# Nanobody variants against a bacterial DUF4440 domain-containing protein

Target sequence: MANAAELHRQMLDAVLDRDFDKLRDLCHADYVYAGGDGVEQKGADAGVAVAETYSTAFPDLSFEIRSQYEFDGDVSVLELTARGTHEAELEGIPPTGRRVEVVVCNIIEIQDGKIYREREYFDGLSLMQQLGVIEG

Starting nanobody (the binder), numbered sequentially along the chain: QVKLQESGGGLVQPGESLTLSCAVSVRLSSNAAYGWYRQAPGKQREMVASIIARFLTKYLDSVKGRFTVSRDNTKNTVKLQMNSLKPEDTAIYYCNAAEYKSDDFIYYWGQGTQVTVSS

The predicted pose of the binder on its target:
Amino acid sequence: MANAAELHRQMLDAVLDRDFDKLRDLCHADYVYAGGDGVEQKGADAGVAVAETYSTAFPDLSFEIRSQYEFDGDVSVLELTARGTHEAELEGIPPTGRRVEVVVCNIIEIQDGKIYREREYFDGLSLMQQLGVIEG
Amino acid sequence: QVKLQESGGGLVQPGESLTLSCAVSVRLSSNAAYGWYRQAPGKQREMVASIIARFLTKYLDSVKGRFTVSRDNTKNTVKLQMNSLKPEDTAIYYCNAAEYKSDDFIYYWGQGTQVTVSS
Repeated sequence: MANAAELHRQMLDAVLDRDFDKLRDLCHADYVYAGGDGVEQKGADAGVAVAETYSTAFPDLSFEIRSQYEFDGDVSVLELTARGTHEAELEGIPPTGRRVEVVVCNIIEIQDGKIYREREYFDGLSLMQQLGVIEG
Repeated sequence: QVKLQESGGGLVQPGESLTLSCAVSVRLSSNAAYGWYRQAPGKQREMVASIIARFLTKYLDSVKGRFTVSRDNTKNTVKLQMNSLKPEDTAIYYCNAAEYKSDDFIYYWGQGTQVTVSS
């Protein structure tokens, strides 16, 4: 069975490929997603919705892995730089054509060979400044 | 022409509260951002709080949990509730709106209102 680090890399690849069936297959039945507000959203469809939103808004999305840490095969932490060009509506913001660069920390926990929890953190203010919504 | 008019500034003691209000002369698009910036003497203007596209809120870290931004679409106003004020909150506070038009954001600014928290 794949360890947490390998599952984490498969998740990133599935996001970049927009392979949402693969994303669902990687998720535990009790999967939970939480972003920076800490509000838990249950079910694989929550994670797929996030991936679909960002991969649609940034069709050229790419990830540069800065660091990866794994603990006992069941927790992986990725620090990555996400890059893309804003080409579709994002959270009510019309496509601006601006290129963004955001450092992201993504944490997964594994249970029964599946992603059981995902938590994701990034500087949302910086993103809005890079898009031009907030003067920075 | 879009006009923004701030009110509610003044002199207060540490720990007190103020509510700033901003009247916006016309209704902007539903994806507009409304918010508050501040500028202290010798400092650059910084974002304090913003509401983006009606629901997404962003706050300066140093005010999070103390300040709350809100919008009343019926009255076309933007408010900033400032609780637990500190001397370092002393600044001119500017109402701002940002609207995406013609391939870029157009920014609208008020004239500013002074908030002074005595030391």

Every structure and binding outcome here is a computed prediction, with no measured affinity behind it.

## F105L

The binder's Phe105, in CDR3, rests against the target's Thr96, Gly132 and Val133. What happens when it becomes leucine?

Prediction: Affinity is expected to fall sharply, and the starting design remains the running best. The variant cannot be placed reliably on the target. Leucine is also hydrophobic, but probably lacks the broad, flat surface that bridges these loop residues.

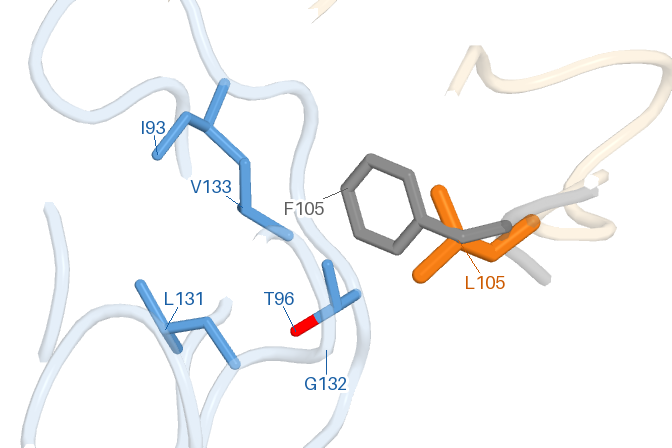
F105L laid onto the earlier design's pose near the target's Thr96, Gly132 and Val133, with the old side chain gray, the new one orange and target residues blue. Here and below, any dashes link polar atoms that lie close in one sampled model; a bond that most other predictions lack is treated as absent in the text.

## L28I and A32V

Neither Leu28 nor Ala32, in the binder's CDR1, touches the target consistently. What do isoleucine and valine do in their places?

Prediction: This is expected to be a stronger binder, and it becomes the running best. Val32 meets the target's Pro94 and Val133, while the binder's Asn31 leaves Pro94 and Ile28 makes no lasting contact. Valine's extra methyl groups may fill a hydrophobic gap, though neither mutation is tested alone.

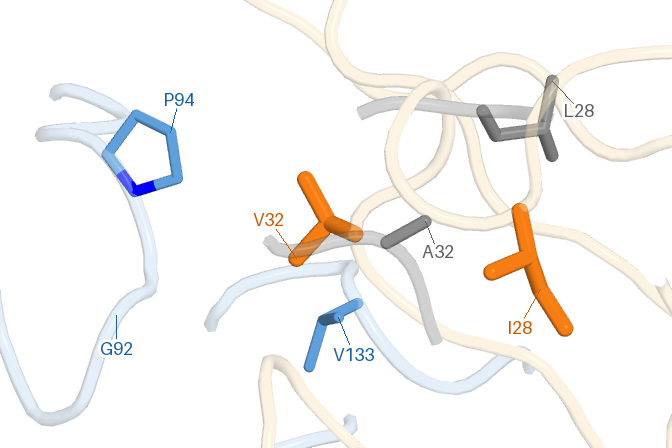
A32V and L28I, with the target's Gly92, Pro94 and Val133.

## L56F

In the running best, Leu56 of CDR2 lies against Met128 in a target helix. How does phenylalanine fare there?

Prediction: Predicted affinity falls steeply, so Leu56 stays. Phe56 loses Met128 and only grazes the target's Glu91, and the binder's Val32 parts from Val133. The rigid ring may fit this spot less readily than leucine does.

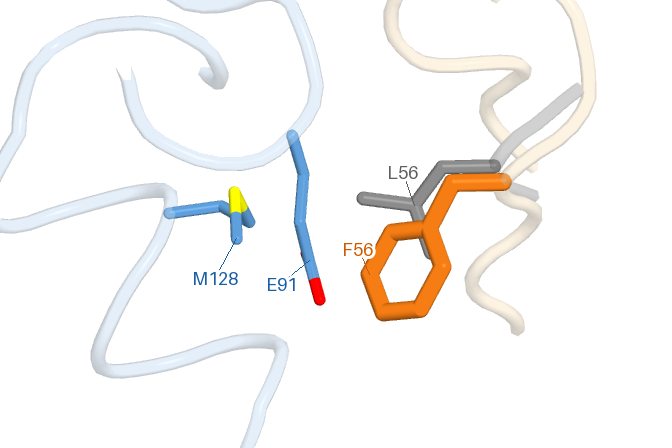
L56F, with the target's Glu91 and Met128.

## D103R

The binder's Asp103, in CDR3, just brushes the target's Thr96. What follows from reversing its charge with arginine?

Prediction: The mutation is expected to enhance affinity and joins the running best. Arg103 forms a salt bridge with the target's Glu87 and lies against Thr96, which the binder's Tyr100 no longer touches. A long, positive side chain likely suits this acidic neighbor better than a short, negative one.

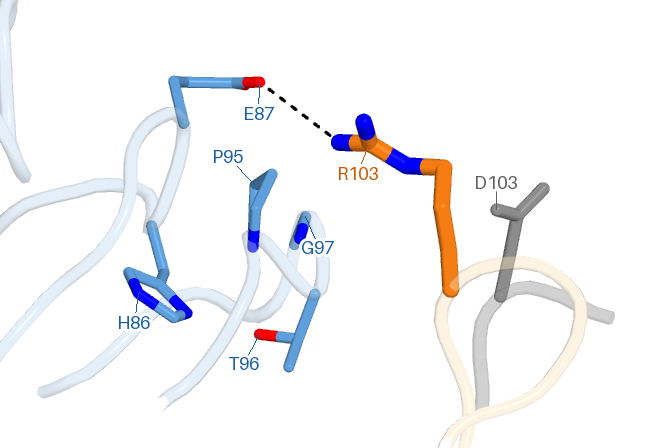
D103R, with the target's His86, Glu87 and Thr96.

## A98N and R103N

In CDR3, the binder's Ala98 grazes the target's Val133, while Arg103 engages Glu87 and Thr96. What if both become asparagine?

Prediction: A much weaker binder is expected, and neither mutation is kept. No dependable binding arrangement emerges. Asn103 has no charge for a salt bridge, and Asn98 could crowd a polar group against valine, but their effects cannot be separated.

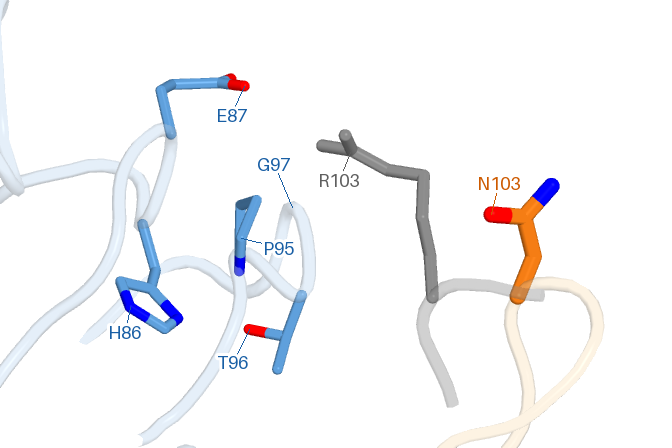
R103N laid onto the earlier design's pose, with the target's Glu87 and Thr96.

## R103H and D104N

The binder's Arg103 pairs with the target's Glu87 and touches Thr96, and its neighbor Asp104 pairs with the target's Arg98. How do histidine and asparagine compare?

Prediction: Predicted affinity drops far below that of the running best, which is retained. The variant's position on the target is uncertain. Histidine is mostly uncharged at neutral pH and asparagine is neutral, so the loss of both salt bridges is a plausible cause.

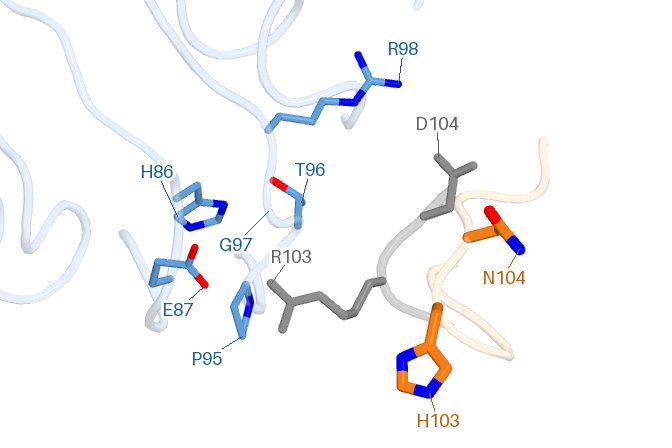
R103H and D104N laid onto the earlier design's pose, with the target's Glu87, Thr96 and Arg98.

## K58L

Lys58, in the binder's CDR2, lies along the target's Gly124, Leu125, Met128 and Ile134. What does leucine do here?

Prediction: Predicted affinity rises, making this variant the running best. Leu58 touches only Met128, and the binder's Val32 and Ser50 lose their contacts with Val133 and Ile134, respectively. The gain may come from removing an unpaired charge from a hydrophobic patch, which could outweigh the lost contacts.

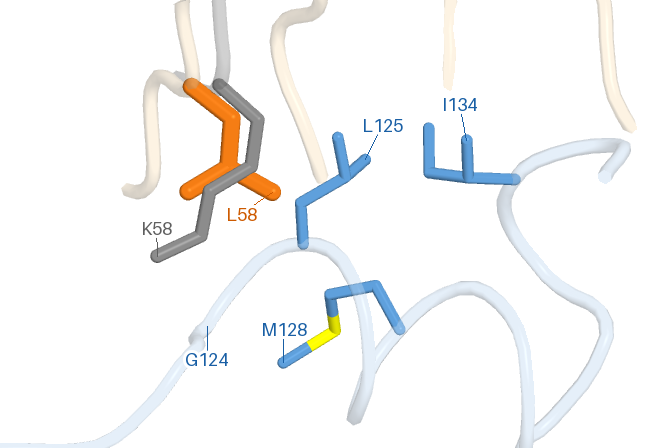
K58L, with the target's Gly124, Leu125, Met128 and Ile134.

## F105L with the accumulated mutations

The binder's Phe105 still spans the target's Thr96, Gly132 and Val133. How does leucine fare now that Ile28, Val32, Leu58 and Arg103 are present?

Prediction: It is again expected to reduce affinity greatly, so Phe105 stays. Leu105 reaches only Gly132. The binder's Leu56 also loses Met128, and Asp104 loses its salt bridge to Arg98, suggesting that the ring helps seat the wider interface.

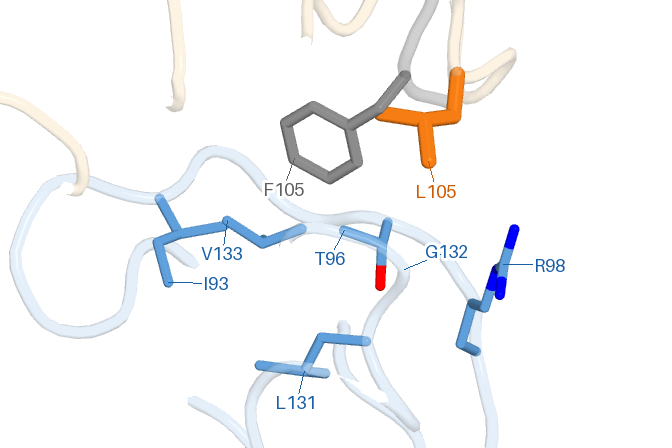
F105L, with the target's Thr96, Arg98, Gly132 and Val133.

## L56F and Y100L

The binder's Leu56 touches the target's Met128. Its Tyr100, in CDR3, covers the target's Pro94 and Pro95 and hydrogen-bonds to the Pro95 backbone. What if they become phenylalanine and leucine, respectively?

Prediction: This is expected to be a weaker binder, and the running best stands. Phe56 keeps Met128 this time, but Leu100 holds only Pro94. Elsewhere, the binder's Val32 shifts from Pro94 to Ile93, Arg103 gains Gly97, and the Asp104 salt bridge disappears. Losing tyrosine's hold on Pro95 may contribute, although L56F was unfavorable alone in an earlier design.

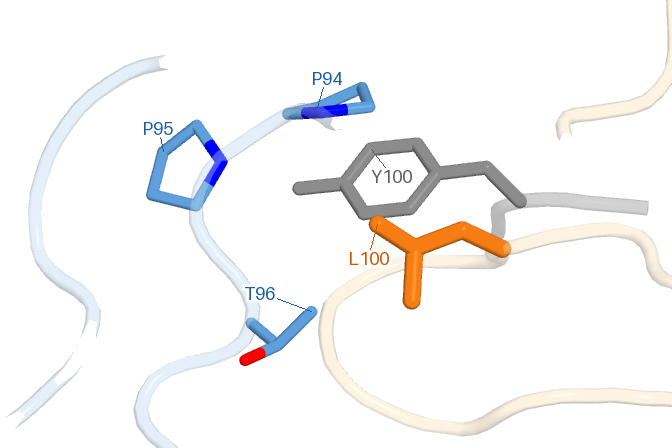
Y100L, with the target's Pro94, Pro95 and Thr96.

## Y100L and Y107N

While the binder's Tyr100 holds the two prolines, Tyr107, also in CDR3, hydrogen-bonds to the target's Gly132 backbone and leans on Glu135. What comes of leucine at 100 and asparagine at 107?

Prediction: Predicted affinity falls a long way, and both tyrosines stay. Leu100 touches only Pro94, Asn107 scarcely reaches Glu135, and both hydrogen bonds are gone. The binder's Val32 also loses Pro94, and Asp104 loses Arg98. The smaller side chains probably loosen CDR3's grip on both target loops, though each one's share is unknown.

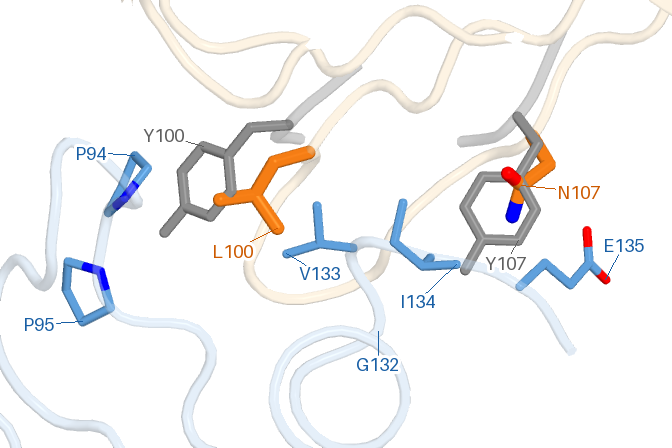
Y100L and Y107N, with the target's Pro94, Pro95, Gly132 and Glu135.

## F55S

Phe55, in the binder's CDR2, has no consistent contact with the target. What is the effect of a small, polar serine?

Prediction: Predicted affinity is essentially unchanged, and the running best keeps Phe55. Ser55 also stays clear of the target, though the binder's Leu58 gains a contact with Leu125. This position probably contributes little to the interface.

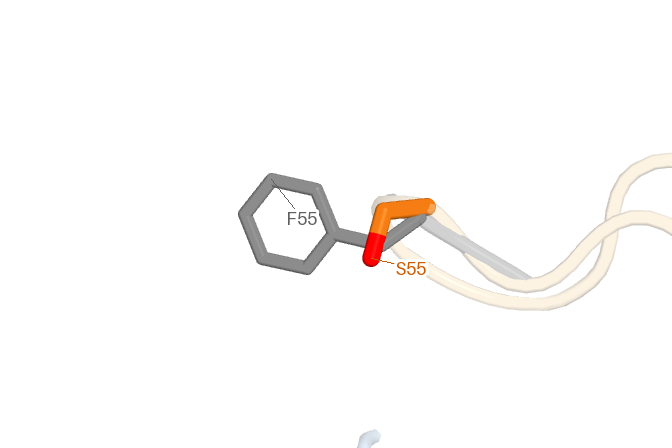
F55S, with no target residue close enough to be drawn.

## Y100H

The binder's Tyr100 lies over the target's Pro94 and Pro95, with a hydrogen bond to the Pro95 backbone. What happens with histidine?

Prediction: The mutation is expected to reduce affinity and is not carried forward. His100 preserves the hydrogen bond and the Pro94 contact but no longer lies against Pro95. Aromatic rings stack well on proline, and tyrosine's larger ring likely supplies coverage that the hydrogen bond cannot replace.

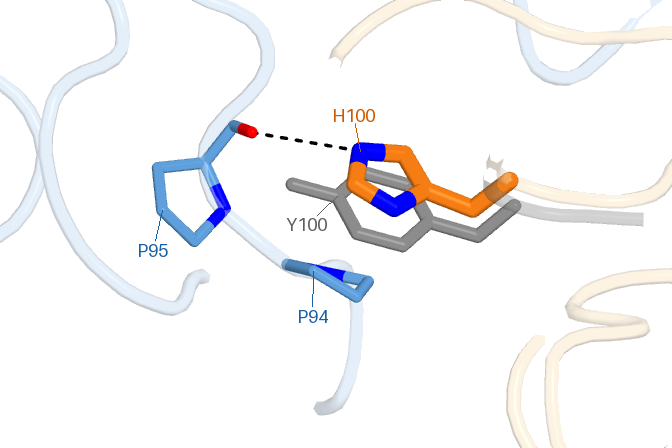
Y100H, with the target's Pro94 and Pro95.

## I52Y

Ile52, in the binder's CDR2, nestles among the target's Ile93, Met128, Val133 and Ile134. How does tyrosine compare?

Prediction: Predicted affinity falls, so Ile52 remains. Tyr52 touches Gly92 and Ile93 and hydrogen-bonds to the Gly92 backbone, but gives up Met128, Val133 and Ile134. The binder's Phe105 gains Ile93, while Val32, Ala53 and Arg103 lose Pro94, Gly92 and Thr96, respectively. Tyrosine seems too bulky for this hydrophobic cluster, and the new hydrogen bond apparently does not compensate.

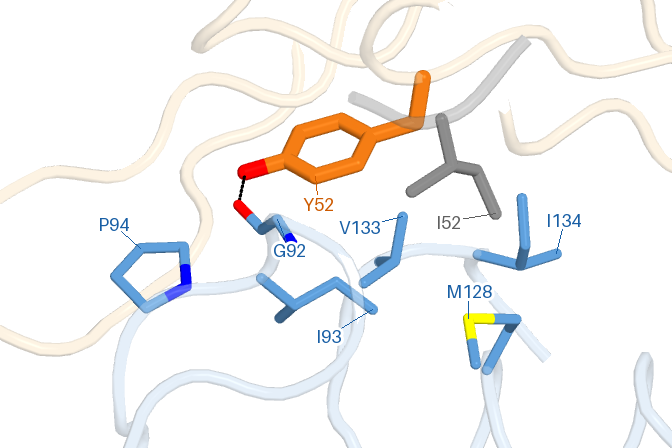
I52Y, with the target's Gly92, Ile93, Met128, Val133 and Ile134.

## Y107G

The binder's Tyr107 bonds to the target's Gly132 backbone and rests on Glu135. What if glycine removes the side chain altogether?

Prediction: A far weaker binder is expected, leaving the running best in place. The complex cannot be modelled with certainty. Glycine offers no ring to lie against the target and may also make CDR3 too flexible.

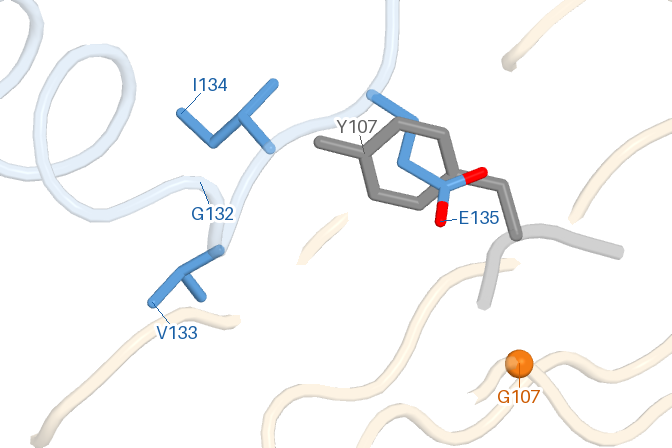
Y107G, with the target's Gly132 and Glu135.

## F105L and Y107N

The binder's Phe105 and Tyr107 both meet the target's Gly132, with Phe105 also touching Thr96 and Val133, and Tyr107 touching Glu135. How do leucine and asparagine fare together?

Prediction: The pair is expected to reduce affinity severely and is set aside. No reliable placement on the target is found. Removing both rings likely strips away much of CDR3's contact surface, but F105L alone already causes a large predicted loss, so the part played by Y107N is unclear.

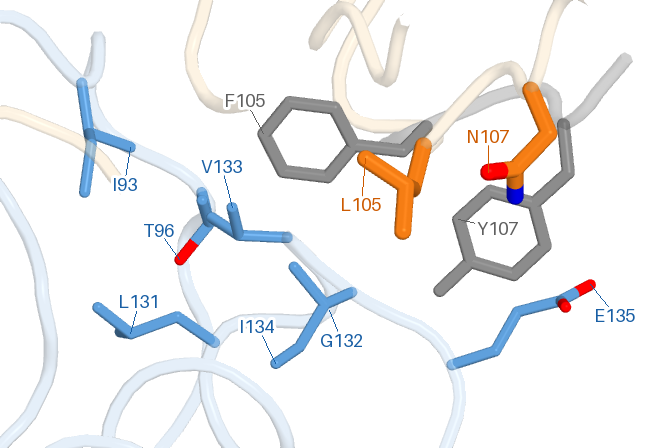
F105L and Y107N, with the target's Thr96, Gly132, Val133 and Glu135.

## I52W

The binder's Ile52 sits among the target's Ile93, Met128, Val133 and Ile134. What does tryptophan, larger but still hydrophobic, do there?

Prediction: This variant is expected to be a weaker binder, and Ile52 is retained. Trp52 keeps Ile93 and Met128 but loses Val133 and Ile134. The binder's Ser50 gains Ile134 and Leu56 gains Glu91, yet Val32, Ala53 and Arg103 lose the same contacts as with tyrosine. That shared pattern suggests a large ring pushes its neighbors out of position.

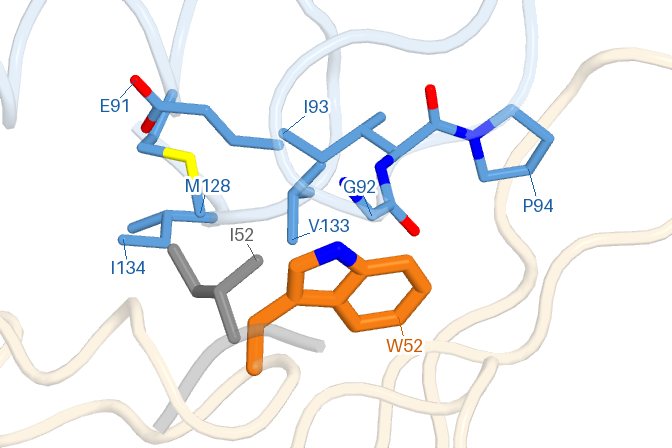
I52W, with the target's Ile93, Met128, Val133 and Ile134.

## The final design

The best design overall carries L28I, A32V, K58L and D103R. It is expected to be a much stronger binder than the starting nanobody, and its interface is modelled with confidence.

Final sequence: QVKLQESGGGLVQPGESLTLSCAVSVRISSNVAYGWYRQAPGKQREMVASIIARFLTLYLDSVKGRFTVSRDNTKNTVKLQMNSLKPEDTAIYYCNAAEYKSRDFIYYWGQGTQVTVSS

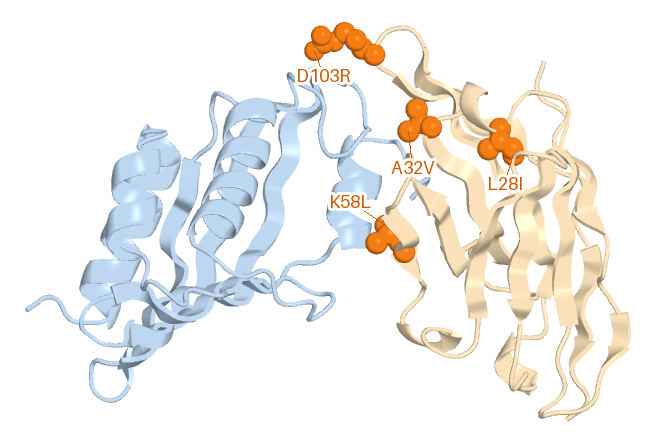
The whole final complex, with the target pale blue, the binder pale orange and the side chains that differ from the start as orange spheres.

## What does this target want from a binder?

The predictions favor aromatic side chains in CDR3: Tyr100 over the target's Pro94 and Pro95, Phe105 across Thr96, Gly132 and Val133, and Tyr107 beside Gly132 and Glu135. They also favor complementary charges, with the binder's Arg103 facing Glu87 and Asp104 facing the target's Arg98, although position 104 is never changed alone.

In CDR2, the hydrophobic surface around the target's Met128 appears to suit aliphatic side chains: Ile52, Leu56 and Leu58. In CDR1, Val32 against Pro94 is favored in combination with Ile28. The binder's framework completes the modelled interface through positions that go untested: Tyr37, Arg45 and Trp109 gather around the target's Glu135, with Arg45 forming a salt bridge, and Met47 touches Leu125 and Ile134.

The predictions argue against shrinking the CDR3 aromatics, neutralizing positions 103 and 104 together, placing bulky rings at 52 or 56, or leaving lysine at 58. Matching shape and charge to each patch appears to matter more than simply adding contacts.